# Fitting a nanobody to a helix and strand of a DUF3219 protein

A tyrosine near the end of a helix is the landmark of this site, offering a flat ring for packing and a hydroxyl for hydrogen bonding. It belongs to our target, a DUF3219 domain-containing protein from Bacillaceae. Every structure and binding outcome here comes from computation, not experiment.

Target sequence: MPDEIVLDGESITVGSFKHEKIEGFHKISVVFPVTSEEYHRISTLLYKGTFAVFVPELDLSFRGTIQQYFTSITDLYKQGNVGEFTLSLIELKG

Starting nanobody: QVQLQESGGGLVQPGGSLRLSCAASGTGASVDLMGWYRQAPGKERELVASILSDYGFGYAESVEGRFTISRDNVKNTLYLQMNSLKPEDTAMYYCRDELTDSWGQGTQVTVSS

This is the structural model for those sequences.
Amino acid sequence: MPDEIVLDGESITVGSFKHEKIEGFHKISVVFPVTSEEYHRISTLLYKGTFAVFVPELDLSFRGTIQQYFTSITDLYKQGNVGEFTLSLIELKG
Amino acid sequence: QVQLQESGGGLVQPGGSLRLSCAASGTGASVDLMGWYRQAPGKERELVASILSDYGFGYAESVEGRFTISRDNVKNTLYLQMNSLKPEDTAMYYCRDELTDSWGQGTQVTVSS
Repeated sequence: MPDEIVLDGESITVGSFKHEKIEGFHKISVVFPVTSEEYHRISTLLYKGTFAVFVPELDLSFRGTIQQYFTSITDLYKQGNVGEFTLSLIELKG
Repeated sequence: QVQLQESGGGLVQPGGSLRLSCAASGTGASVDLMGWYRQAPGKERELVASILSDYGFGYAESVEGRFTISRDNVKNTLYLQMNSLKPEDTAMYYCRDELTDSWGQGTQVTVSS
């Protein structure tokens, strides 16, 4: 299972990964921890909304946009310092 | 330069409510990627709630279900509705514009019986 995705050249280590085709378009769904130190970087990256998506293990590339963003709201700043972000990206129809 | 001004803090009894506001002004001001942070004496500043444009929200576990982040894009104002306040919520509360890395000066919230 892939443990890394790359969005606009920025690497994210993921704890869960799913890849599927929806009506011929790539979709990936990922879950990843975000520490308080990484929160600013990740939130600023995701604000772009649209990315060159690369999954190195699969040699999968596509231009994608955020379909859904859910946070399983975990206290980023309590003991353990880990939030959990759930993100789905779907390929843009070019 | 974006300027942020918090307001709405104060002294409240446990179980009470407060609504914080953060007005954003200046060239390029927006409330699209914002966070509320708090810092209690002797502790690290911590993220309490965040907004990522229209994509979603996040909350610290310690405040989930009690606090609600929202925004008004016409007024460029970020809000934090705080219900069921507890003494451990006592802190200086700051808003941050993550796009410009700008901070407000903070508003004090004190929850005391």

Residues are numbered sequentially along each chain, not by an antibody scheme. Each mutant is compared with the reference, the best design so far. At first this is the starting nanobody, which cannot be placed reliably on the target.

## The binder's three CDR loops

Gain, loss or no change from Glu98Trp in CDR3?

Result: A predicted loss. A bulky aromatic replaces an acid, but neither version docks convincingly, so no contacts explain the drop.

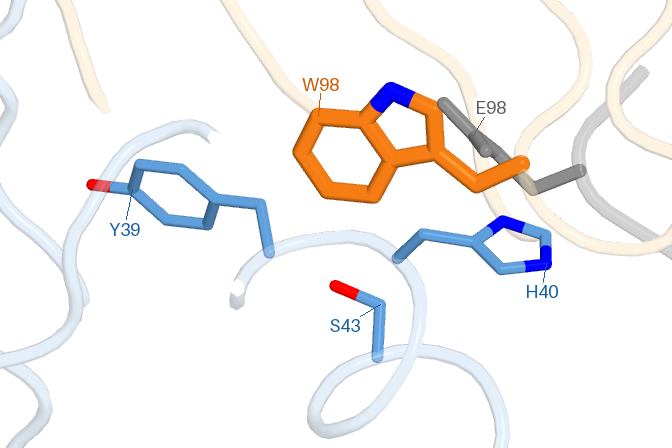
Glu98Trp near target Tyr39, His40 and Ser43, with the old side chain gray, the new one orange and target residues blue. Each close-up shows one of several predicted models, with close polar atoms joined by dashes; the text follows the consensus of the predictions, so the two can differ.

Does the CDR2 mutant Phe57Arg bind less well than the reference?

Result: No, it is predicted to bind about as well. Trading the ring for a positive charge leaves the placement uncertain.

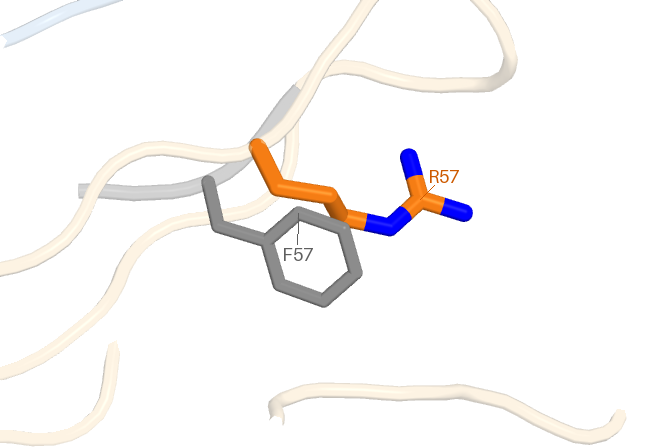
Phe57Arg, with no target residue close enough to draw.

Does Leu33Pro in CDR1 make the binder less effective?

Result: Yes, less effective in the prediction. Proline may constrain the loop unfavorably, though there is no reliable complex to check.

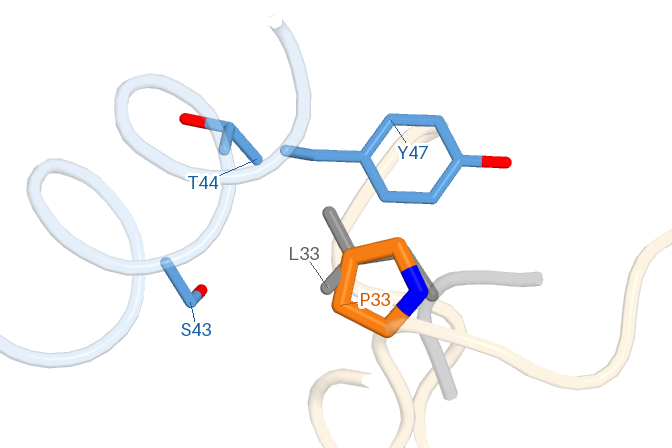
Leu33Pro near target Ser43, Thr44 and Tyr47.

Would Phe57Trp give a stronger or weaker binder?

Result: Neither; predicted binding is comparable. The mutant does settle into place, with a backbone hydrogen bond from binder Trp57 to target Thr71, but the starting design remains the reference.

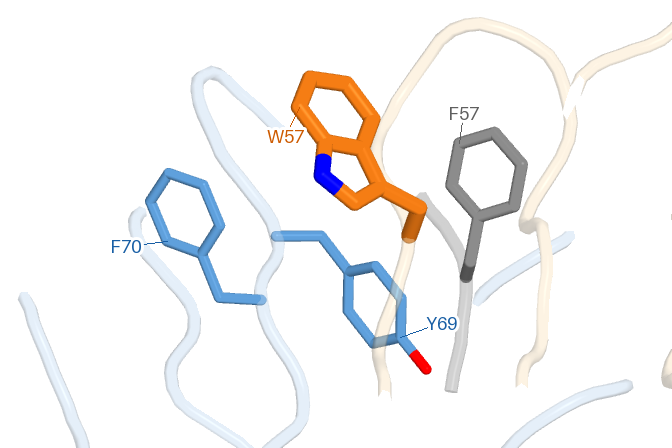
Phe57Trp near target Tyr69 and Phe70.

What is the verdict on Ser53Arg in CDR2?

Result: Beneficial for predicted binding, and this mutant becomes the reference. Where the serine version had no clear placement, arginine lies against target Tyr47 and hydrogen-bonds to its backbone. Its long reach and hydrogen-bond donors probably help anchor the loop at the helix end.

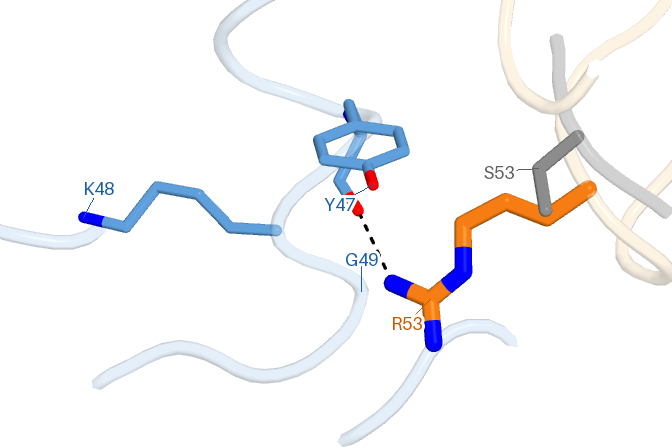
Ser53Arg near target Tyr47, Lys48 and Gly49.

## The target's helix and neighboring strand

Gain, loss or no change from Leu33Asp?

Result: A large predicted loss. In the reference, binder Leu33 rests on target Ser43, Thr44 and Tyr47, while the mutant has no dependable placement. Burying a charge against this helix face is probably costly.

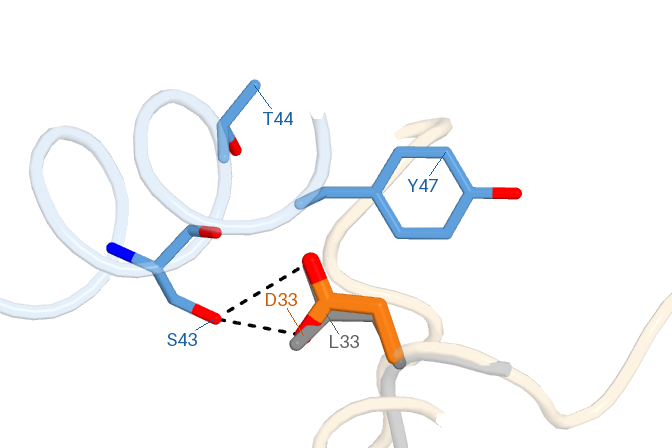
Leu33Asp near target Ser43, Thr44 and Tyr47.

With binder Arg53 present, does the Phe57Trp mutant bind less well than the reference?

Result: Yes, it is predicted to bind less well. Tryptophan keeps phenylalanine's backbone bond to target Thr71 and adds one to Tyr69, while binder Arg53 shifts its hydrogen bond from the backbone of target Tyr47 to the side chain. These contacts do not clearly explain the loss, but notice that a previously neutral change can hurt in a new background.

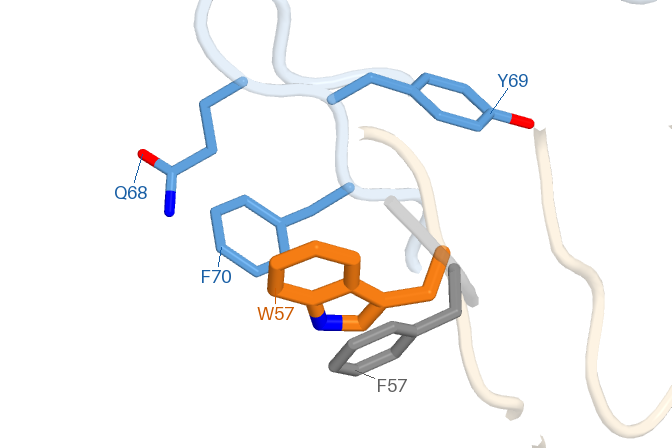
Phe57Trp near target Gln68, Tyr69 and Phe70.

Does Leu52Met in CDR2 make the binder less effective?

Result: Yes, computed binding is weaker. Leucine sits between helix and strand against target Leu46, Tyr47 and Tyr69; methionine keeps those partners and also reaches Ser43. The longer, more flexible chain may simply fit less well.

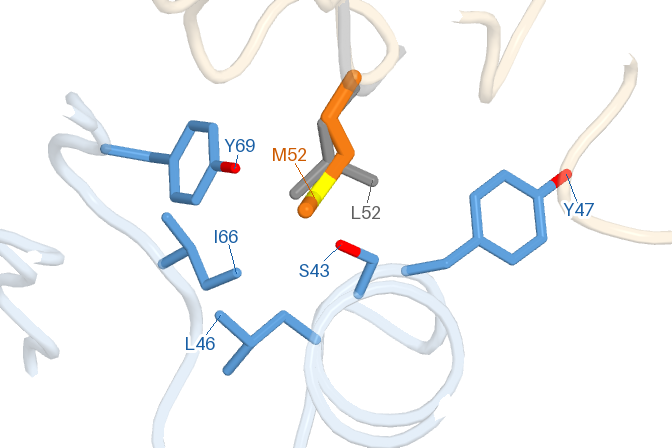
Leu52Met near target Ser43, Leu46, Tyr47, Ile66 and Tyr69.

Would Ser50Gly in CDR2 give a stronger or weaker binder?

Result: Weaker, as modelled. Serine grazes target Tyr39, Thr71 and Ile73, whereas glycine brushes only Tyr39, and the binder shifts. Some contacts form, but binder Leu47 leaves target Ile73 and binder Tyr59 loses its backbone bond to target Thr71. The serine may help keep the chains aligned.

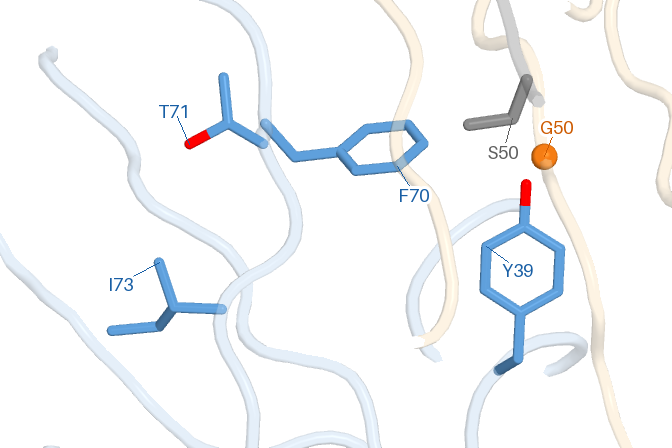
Ser50Gly near target Tyr39, Phe70, Thr71 and Ile73.

What is the verdict on Arg96Asn in CDR3?

Result: Beneficial in the prediction, so it joins Ser53Arg in the reference. Arginine only skims target His40, and asparagine has no lasting target contact. Nearby binder Glu98, however, now packs against target Tyr39 and hydrogen-bonds to His40. The gain seems indirect: removing a long, positive neighbor may free the glutamate to face the target.

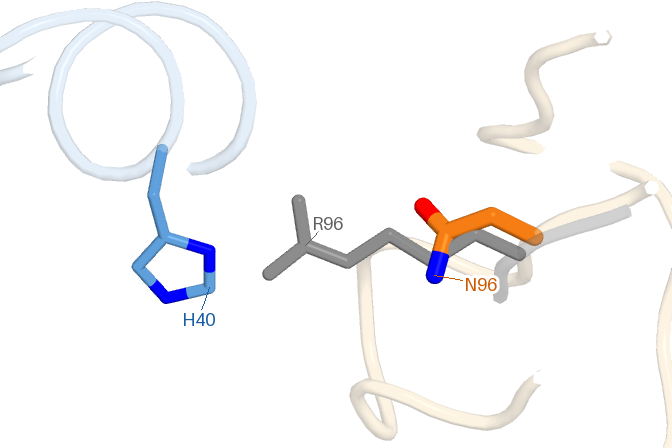
Arg96Asn near target His40.

Gain, loss or no change from Arg53Gly?

Result: A large predicted loss. Glycine gives up arginine's packing and hydrogen bond at target Tyr47, and binder Tyr55 loses its backbone bond to target Tyr69. This supports the idea that the arginine steadies the surrounding loop.

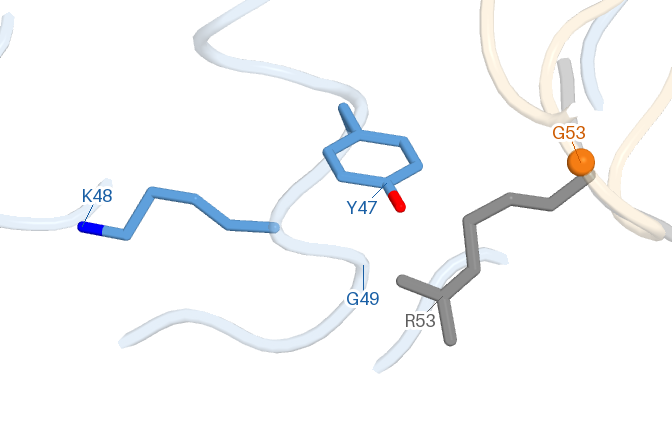
Arg53Gly near target Tyr47, Lys48 and Gly49.

Does the CDR2 mutant Gly58Ser bind less well than the reference?

Result: Yes, far less well by prediction. Glycine lightly touches target Thr71 and Ile73. Serine packs against Thr71 and hydrogen-bonds to it, but binder Phe57 and Tyr59 lose their backbone bonds to that same threonine. Even a small side chain appears to wedge the paired strands apart.

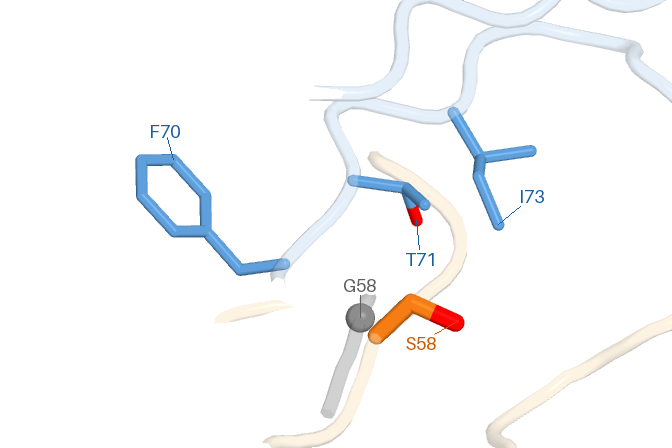
Gly58Ser near target Phe70, Thr71 and Ile73.

Does Leu33Met make the binder less effective?

Result: Yes, predicted binding is much weaker. Methionine keeps leucine's contacts with target Ser43 and Tyr47 but drops Thr44, and binder Glu98 comes off target Tyr39. New hydrogen bonds from binder Ser50 and Tyr55 do not compensate. With proline and aspartate also losing here, leucine's branched shape probably matters alongside its hydrophobicity.

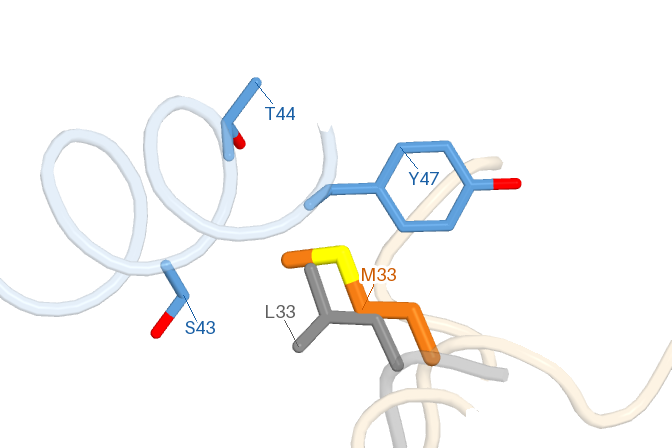
Leu33Met near target Ser43, Thr44 and Tyr47.

## The CDR2 turn beside target Tyr69

Would Leu52Asn give a stronger or weaker binder?

Result: Stronger in the model, and the change is carried into the reference. Asparagine gives up leucine's contact with target Leu46, still lies against Tyr47 and Tyr69, and adds a hydrogen bond to Tyr69. That tyrosine also gains packing from binder Tyr55 and a backbone bond from binder Phe57.

Meanwhile, binder Leu33 leaves target Ser43 and binder Tyr55 leaves target Gly49. A compact amide seems to draw the loop around target Tyr69 well enough to outweigh those losses.

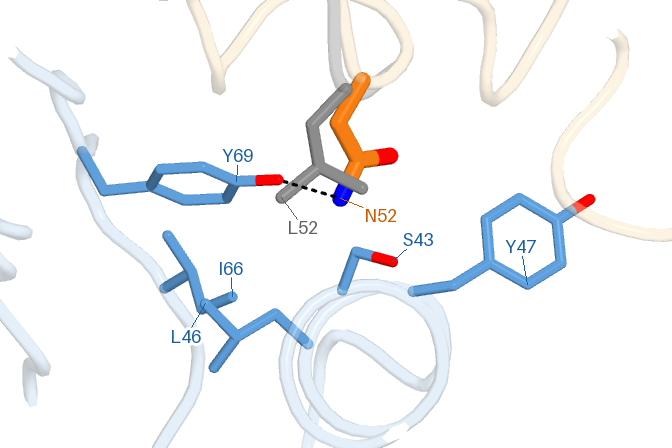
Leu52Asn near target Ser43, Leu46, Tyr47, Ile66 and Tyr69.

What is the verdict on Gly56His?

Result: Strongly detrimental to predicted binding. Glycine just brushes target Tyr69, and with histidine the binder no longer docks reliably. The turn may lack room for a side chain.

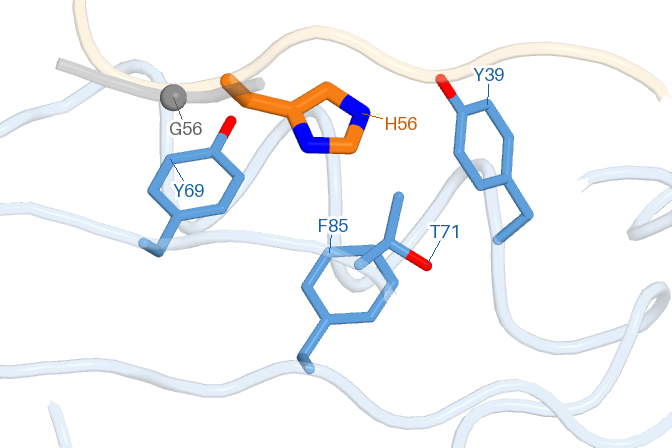
Gly56His near target Tyr39, Tyr69, Thr71 and Phe85.

Gain, loss or no change from Asn52Asp?

Result: A large predicted loss. Asparagine's fit against target Tyr47 and Tyr69 gives way to an uncertain placement. Aspartate is similar in shape, so the likely causes are its charge and its missing hydrogen-bond donor.

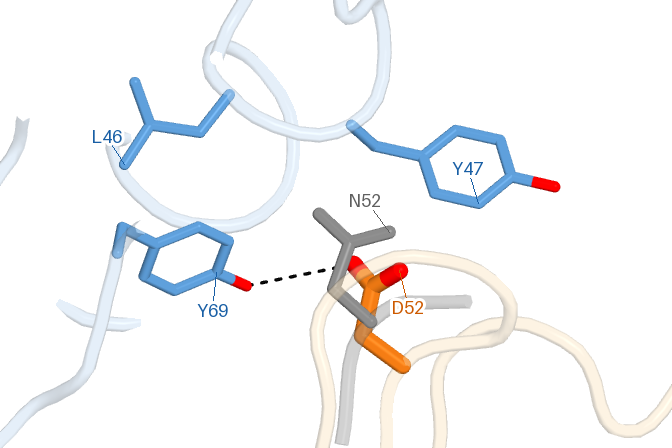
Asn52Asp near target Leu46, Tyr47 and Tyr69.

Does the Gly56Ala mutant bind less well than the reference?

Result: Yes, it is expected to bind far less well. Adding just a methyl group beside target Tyr69 leaves no trustworthy placement. As with histidine, the turn may need glycine's small size or its unusual backbone angles.

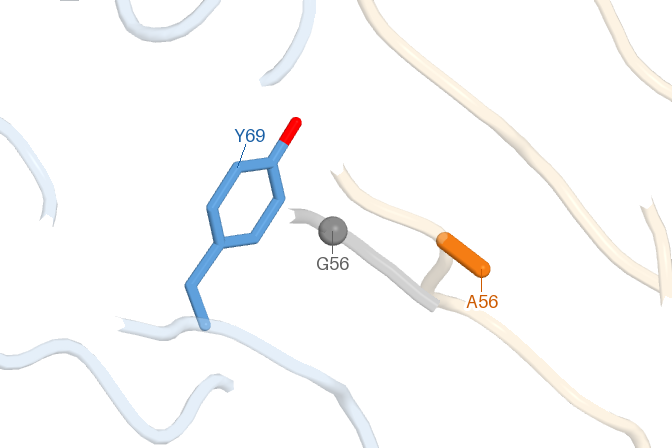
Gly56Ala near target Tyr69.

Does Tyr55Phe make the binder less effective?

Result: Yes, far less effective as computed. Binder Tyr55 rests on target Ile66 and Tyr69 and pairs with the Tyr69 backbone; without its hydroxyl, the complex becomes uncertain. Phenylalanine could in principle make those contacts, so they do not explain the loss.

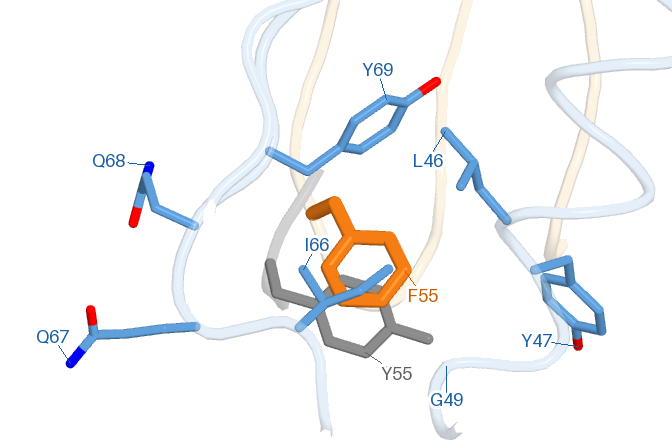
Tyr55Phe near target Leu46, Tyr47, Gly49 and Ile66 through Tyr69.

## The whole interface

The best design carries Leu52Asn, Ser53Arg and Arg96Asn. It is predicted to bind far better than the start, with moderate confidence in the modelled interface.

Final sequence: QVQLQESGGGLVQPGGSLRLSCAASGTGASVDLMGWYRQAPGKERELVASINRDYGFGYAESVEGRFTISRDNVKNTLYLQMNSLKPEDTAMYYCNDELTDSWGQGTQVTVSS

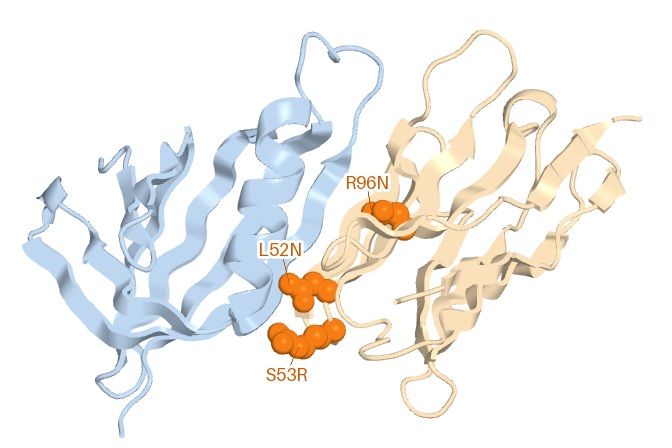
The final complex, with the target pale blue, the binder pale orange and side chains that differ from the start as orange spheres.

The predictions favor a binder that surrounds target Tyr47 and pairs with the neighboring strand. Binder Asp32, Leu33, Asn52, Arg53 and Leu99 gather around that tyrosine, while binder Tyr55, Phe57, Tyr59 and Glu61 make backbone bonds along target Tyr69, Thr71 and Ile73. Binder Leu47, in the framework, covers target Tyr39 and Ile73, and binder Glu98 engages target His40.

Among the binder side chains tried, the predictions prefer branched leucine at 33, a neutral amide at 52 and long, hydrogen-bonding arginine at 53. They also favor serine at 50, tyrosine at 55, phenylalanine over tryptophan at 57, asparagine over arginine at 96 and glutamate over tryptophan at 98. They disfavor negative charge at 33 or 52, side chains in place of glycine at 56 or 58, and new contacts that come at the cost of backbone pairing with the target's strand.